Q: The target is small ribosomal subunit protein bS20 from Acidobacteriota.

Target sequence: MANHKSAEKRARQNEKQRIRSRSHRTRLRNQIKKLRKSVESGELDTARELLRPTLAMVDRSVQKGLLHDNAAARTKSRLTRLLNQTAAQG

Starting minibinder: SEEEANAEEDAALEEEVREIKRRFEREHGDDPDIMRRGAVANSKLMEAASAAFFAETPEERARLQRVFRRRMRAYEALADQ

Predicted complex (target, then binder):
């Protein structure tokens, strides 16, 4: 087992990547939550301002290889419909 | 918090996907047919993990994480060839 230091280096790099991915995922999930809550609260100006940045974050996550494009596309469509339906009612 | 726990779980699933992909490339990188099958398996695995990330309810999230585990077992079985 002569390569003990290389295994330790890989473990540290894996942990750093996991921490960065966790931080990014937390920010994205919180951003999506914020948009959903703005729509639910009827704060439509806020929701409209949040839509494009939220969709852009989802797109960047796909570009970084963090999220699959099919799941992202469904979510983007659902968020857009949520806002459009609420805005049409109100 | 629930959001922090979910984010940690999501990051852990992502790391598992990276790890099995690295293993696959290391062990099968010279075989284009197996690498093609691995790419399909990897895509299905990533789709399940991403769907779980976007899940709106704990029940949907748990179901999609079970899909992820099933797909991981299939990918591991392919890697073991």
């Amino acid at each position: 087992m002569a390569n003990h230091k290389s295994a330790e280096k890989r473990a540290r790099q894996n942990e750093k990547q996991r921490i960065r991915s966790r931080s990014h995922r937390t920010r994205l999930r919180n951003q999506i939550k914020k948009l959903r809550k703005s729509v639910e609260s009827g704060e439509l100006d806020t929701a409209r301002e949040l839509l494009r940045p939220t969709l852009a974050m989802v797109d960047r996550s796909v570009q970084k290889g963090l999220l699959h494009d099919n799941a992202a596309a469904r979510t983007k469509s659902r968020l857009t419909r949520l806002l459009n339906q609420t805005a049409a009612q109100g | 918090s629930e959001e922090e726990a979910n984010a940690e779980e999501d990051a852990a699933l992502e790391e598992e996907v990276r790890e099995i992909k690295r293993r696959f490339e290391r062990e099968h990188g010279d075989d284009p047919d197996i690498m093609r099958r691995g790419a399909v398996a990897n895509s299905k695995l990533m789709e399940a993990a991403s769907a779980a990330f976007f899940a709106e309810t704990p029940e949907e999230r748990a179901r999609l994480q079970r899909v992820f585990r099933r797909r991981m077992r299939a990918y591991e079985a392919l890697a073991d060839q």

A: All structures and binding effects discussed here are predicted by computation rather than measured in a laboratory.

Q: Binder E14, in helix 1, hydrogen-bonds to target S21 and forms a salt bridge with target R25. What does E14F do?

A: The mutant scores far below the starting design, which remains the current lead. The binder docks differently, with F14 against target L82 and Q85. In this sequence, the glutamate may help hold the original arrangement.

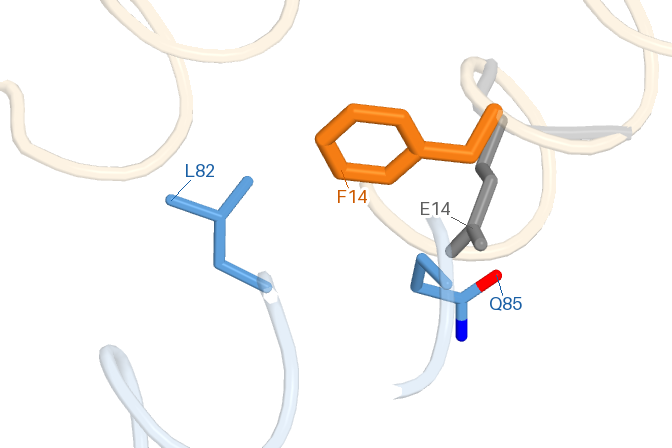
E14F near target L82 and Q85, with the old binder laid onto the new pose, the old side chain gray, the new one orange and target residues blue. Here and below, any dashes link polar atoms that lie close in one sampled model; the discussion ignores those that don't recur across predictions.

Q: Binder S50, in helix 2, sits against target L67 and H68 and hydrogen-bonds to the H68 backbone. How does S50H fare?

A: Predicted binding is much weaker, and the binder cannot be placed reliably. A histidine ring is probably too bulky so close to the target's backbone.

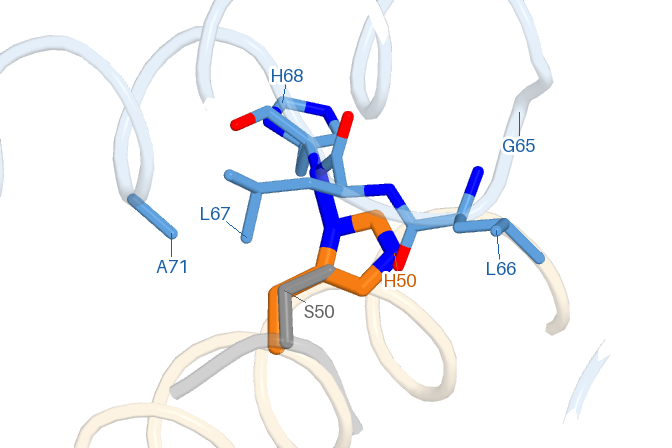
S50H with target L66, L67, H68 and A71.

Q: What about A11E/A51S? Binder A11 in helix 1 rests on target R22, while A51 in helix 2 grazes target A71 and R74.

A: This pair scores above the start and becomes the current lead. E11 forms a salt bridge with target R18, and S51 hydrogen-bonds to target R74, although helix 1 gives up some contacts with target R22, T26 and R29. Polar partners plausibly suit these arginines, but neither change can be credited alone.

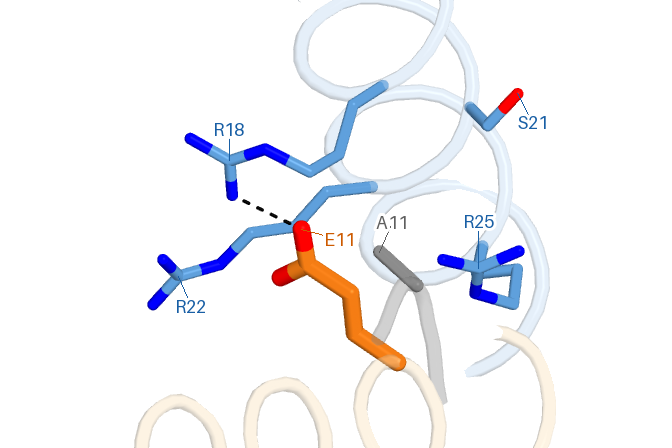
A11E with target R18, S21, R22 and R25.

Q: Binder F54, in helix 2, nestles among target I32, V58, L67, A71, A72 and T75. What happens with F54E?

A: It falls far below the current lead. No dependable binding arrangement emerges, probably because this largely nonpolar patch cannot compensate for burying a charge.

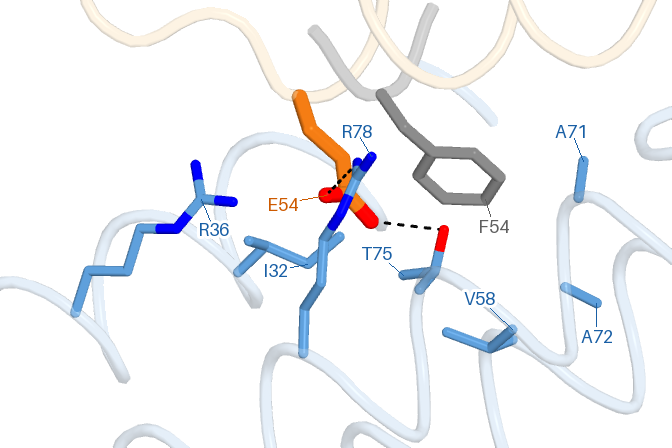
F54E with target I32, V58, A71, A72 and T75.

Q: Binder E11 now lies against target R18 and pairs with its charge. And E11W?

A: Predicted binding is weaker, so E11 stays. Tryptophan still leans on target R18 but cannot form the salt bridge, suggesting that charge is worth more than bulk here.

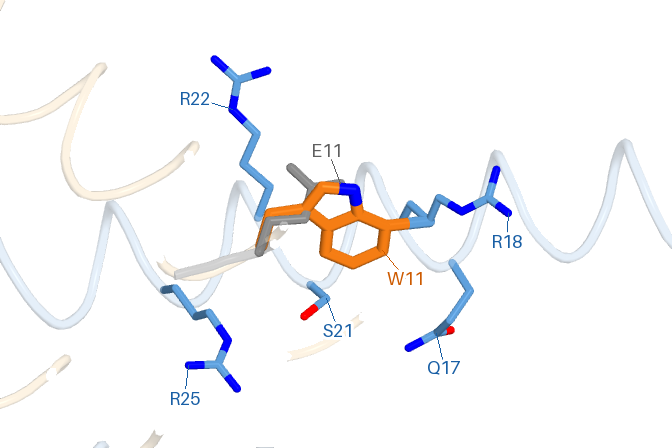
E11W with target Q17, R18, S21 and R22.

Q: Binder E56, in a loop, forms a salt bridge with target R36, and binder R61, in helix 3, sits near the similarly charged target R29. How does E56D/R61Q compare?

A: It scores far below the current lead. D56 keeps the bridge and Q61 has no lasting contact, while salt bridges from binder E3 to target K33 and binder E60 to target R78 disappear. Those losses may contribute, but the contacts do not clearly explain so large a drop.

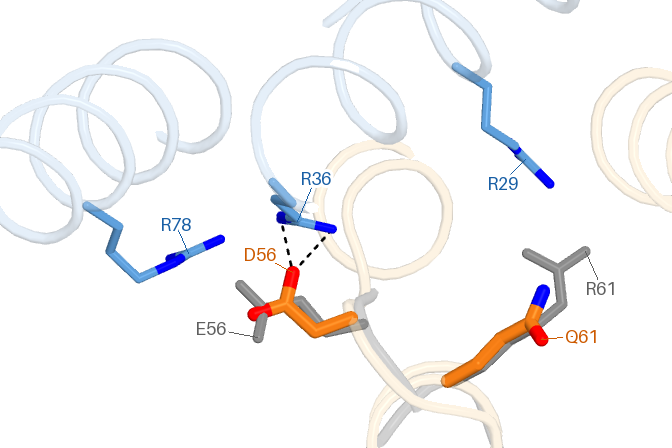
E56D/R61Q with target R29, R36 and R78.

Q: Back at binder F54, on the nonpolar patch around target I32 and L67, what does F54L do?

A: Predicted binding is stronger, and this mutant becomes the current lead. Leucine touches target L67, A71 and T75, only part of what phenylalanine covers. The smaller hydrophobic side chain may fit more comfortably, though the contacts alone do not show why.

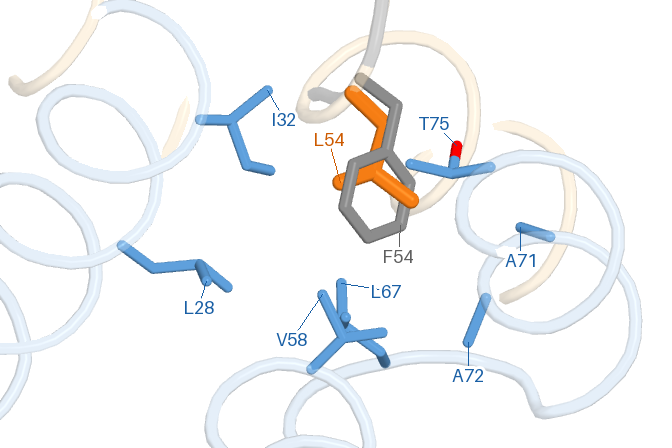
F54L with target I32, V58, L67, A71 and T75.

Q: With binder L54 on that patch and E56 paired with target R36, what comes of L54Y/E56R?

A: The result is much weaker predicted binding. Y54 also reaches target I32 and A72, and R56 bridges to target E40 but lies beside the positive R36. Binder M46 loses its hold on target L66 and L67. Crowding by tyrosine, charge repulsion or both could be responsible.

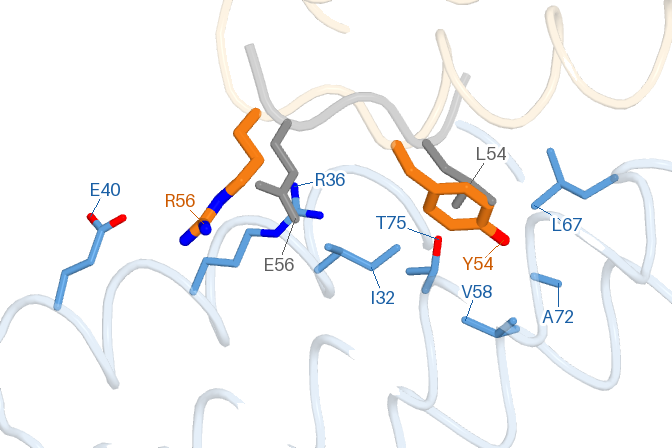
L54Y/E56R with target I32, R36, E40, L67 and T75.

Q: In the current lead, binder E14 still forms a salt bridge with target R25. What does E14F do in this background?

A: Here it scores above the current lead and is carried forward. F14 lies against target R25, and binder R61 is no longer close to target R29, though binder E11 loses a salt bridge with target R22. The same change is strongly unfavorable in the starting design, so perhaps the intervening changes steady the binder enough for the ring to settle on the arginine.

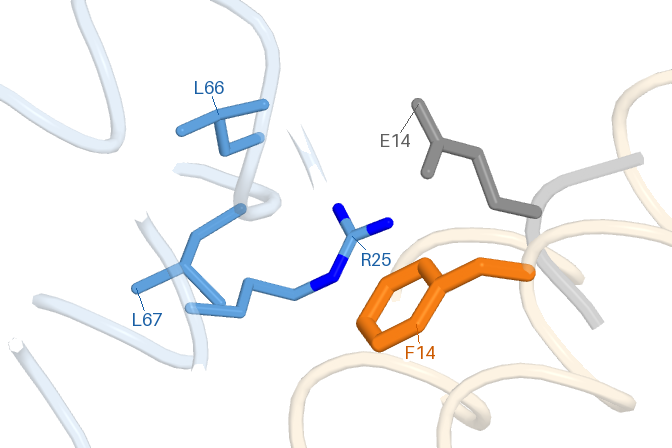
E14F with target R25, L66 and L67.

Q: Binder F14 rests on target R25, and binder L54 on target L67, A71 and T75. How about F14W/L54S?

A: Predicted binding is far weaker, and the binder's placement becomes uncertain. Serine probably leaves the nonpolar patch poorly covered, but the larger ring at position 14 could also contribute.

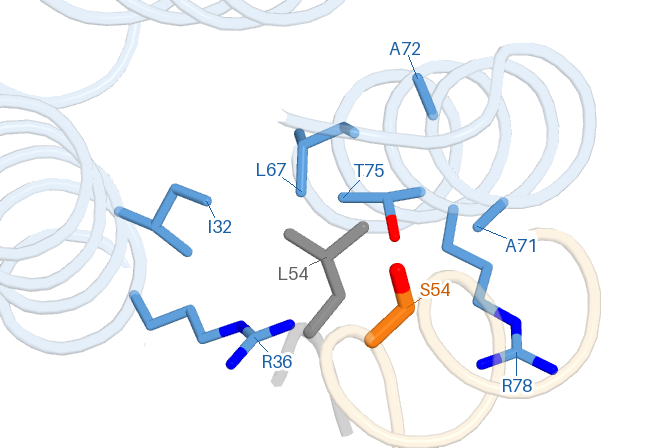
L54S, with the mutant laid onto the earlier design's pose, near target I32, L67, A71 and T75.

Q: Binder R18, in helix 1, sits near a like charge, the target's own R18. What is the effect of R18A?

A: It scores about level with the current lead and is not kept. Alanine makes no persistent contact, so any repulsion it removes seems minor.

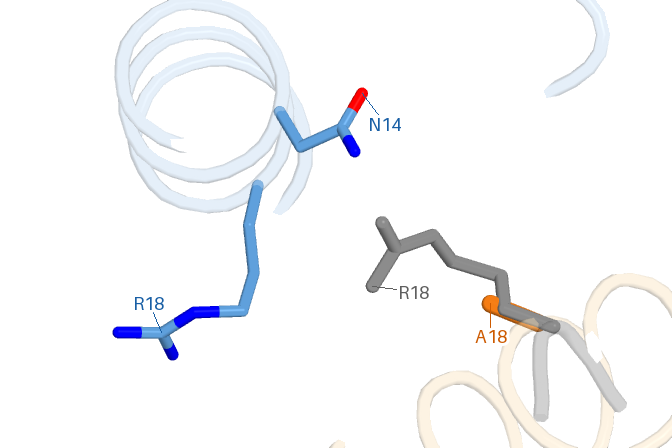
Binder R18A with target N14 and R18.

Q: Binder E15, in helix 1, only brushes target R18, while S50 hydrogen-bonds to the backbone of target H68. Where does E15D/S50M land?

A: Far below the current lead. D15 remains marginal, and M50 touches target L67 but loses H68. Binder M46 also leaves target L66 and L67, and binder E47 loses its salt bridge with target R74. Bulk at position 50 is the likelier cause, given S50H, though the paired change leaves that unproven.

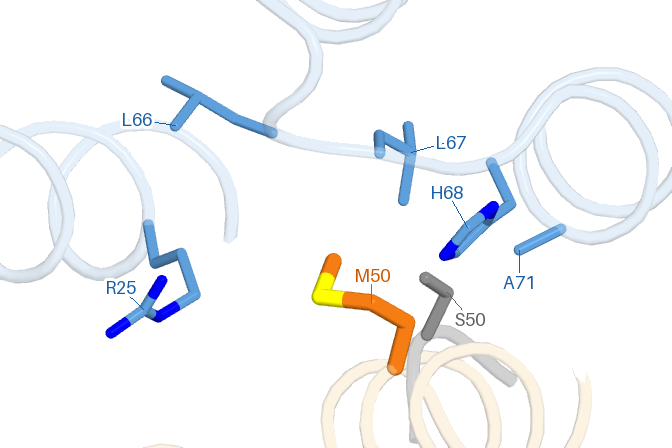
S50M with target L66, L67, H68 and A71.

Q: What if binder E56, the partner of target R36, is changed alone, as E56W?

A: Predicted binding is essentially unchanged, and E56 stays. Tryptophan spreads across target R36, R78, L79 and L82, and helix 1 gains contacts with target R29 and K33. These may simply offset the lost salt bridge.

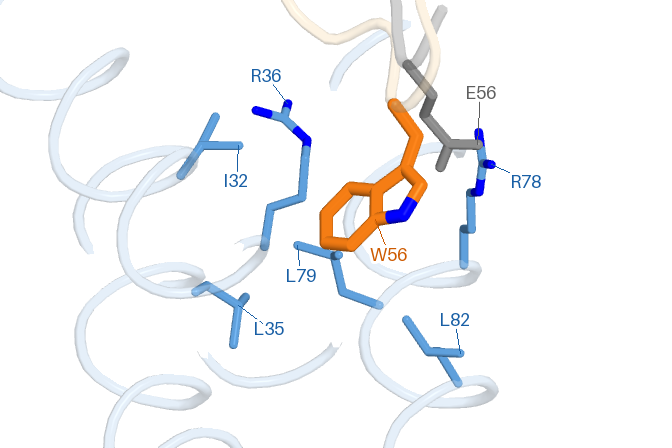
E56W with target R36, R78, L79 and L82.

Q: Binder E60, in helix 3, forms a salt bridge with target R78. What does E60N do?

A: The mutant scores about the same as the current lead, which stands. N60 has no stable partner on the target. The bridge seems to add little, as is common for charge pairs exposed to water.

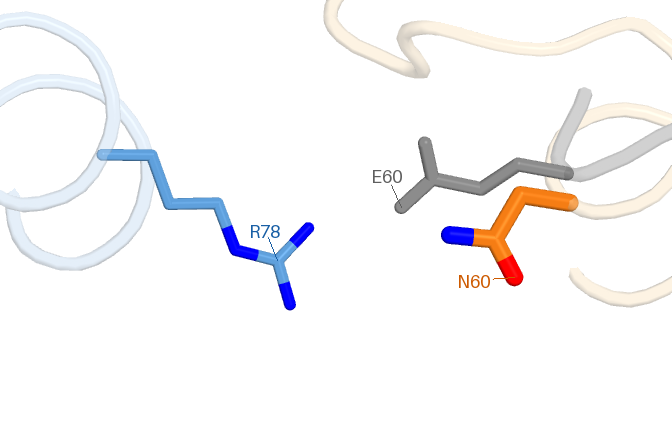
E60N with target R78.

Q: Binder M46, in helix 2, lies across the target loop at L66, L67 and H68. And M46R?

A: It makes little difference to predicted binding and is not adopted. Arginine keeps contact with target H68 and hydrogen-bonds to the L67 backbone, which may compensate for the lost nonpolar contact.

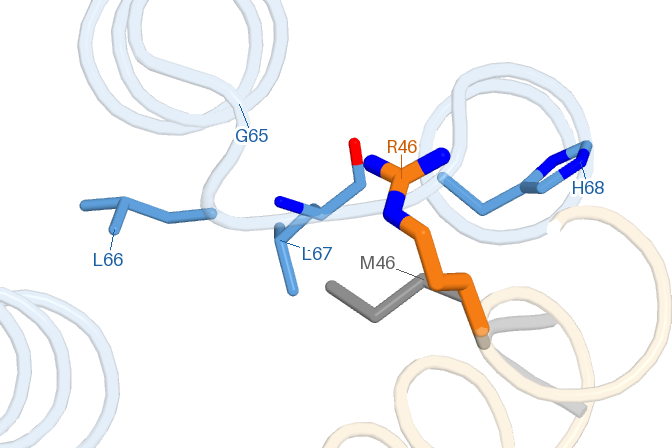
M46R with target G65, L66, L67 and H68.

Q: Binder A7, in helix 1, makes only glancing contact with target R29. How does A7G score?

A: Roughly even with the current lead, so A7 stays. Glycine is just as peripheral, and binder E3 gains some packing against target K33. The methyl group appears to matter little.

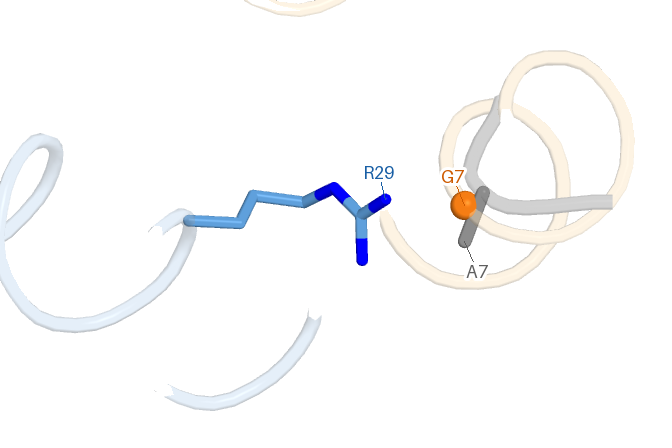
A7G with target R29.

Q: Binder F53, in helix 2, sits among target R25, L28, R29 and L67. What about F53M?

A: Predicted binding holds about steady, and F53 is retained. Methionine keeps all those neighbors except L67. Helix 1 gains contacts with target R29, while binder E56 loses its packing against target R36. A flexible hydrophobic side chain can apparently stand in for the ring.

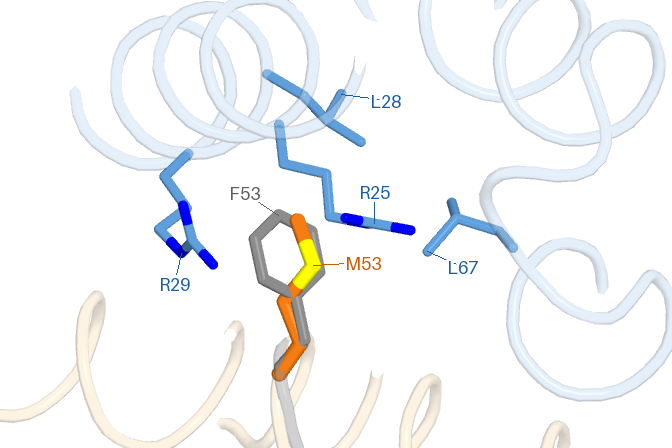
F53M with target R25, L28, R29 and L67.

Q: Which design ranks highest overall?

A: The one carrying A11E/E14F/A51S/F54L, which scores far above the start and has a confidently predicted interface.

Its sequence: SEEEANAEEDEALFEEVREIKRRFEREHGDDPDIMRRGAVANSKLMEAASSAFLAETPEERARLQRVFRRRMRAYEALADQ

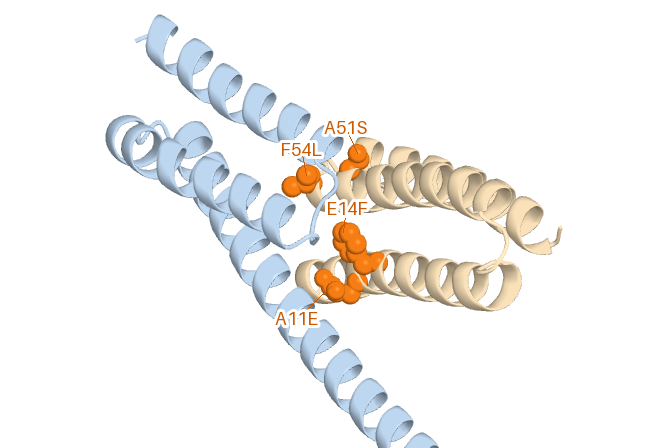
The whole final complex, with the target pale blue, the binder pale orange and the side chains of A11E/E14F/A51S/F54L as orange spheres.

Q: What does this target want from a binder?

A: The predictions favor an interface centered on binder helix 2. Position 54 suits a hydrophobic side chain against target L67, A71 and T75, with leucine ahead of phenylalanine. Position 50 suits a small serine that hydrogen-bonds to the backbone of target H68. Position 53 accepts phenylalanine or methionine, and position 46 methionine or arginine.

Around that center, the predictions favor acidic or polar partners for the target's arginines, such as binder E11 in helix 1 and binder E47 and S51 facing target R74. Phenylalanine at binder position 14 helps against target R25, but only in the background with the other retained changes. Binder A7, R18 and E60 each tolerate a replacement, and E56 can give way to tryptophan.

The main things to avoid are a negative charge at position 54, bulk at position 50 and trading E11 for a large aromatic. Serine or tyrosine at 54 and aspartate or arginine at 56 are also suspect, though each appears only alongside another change.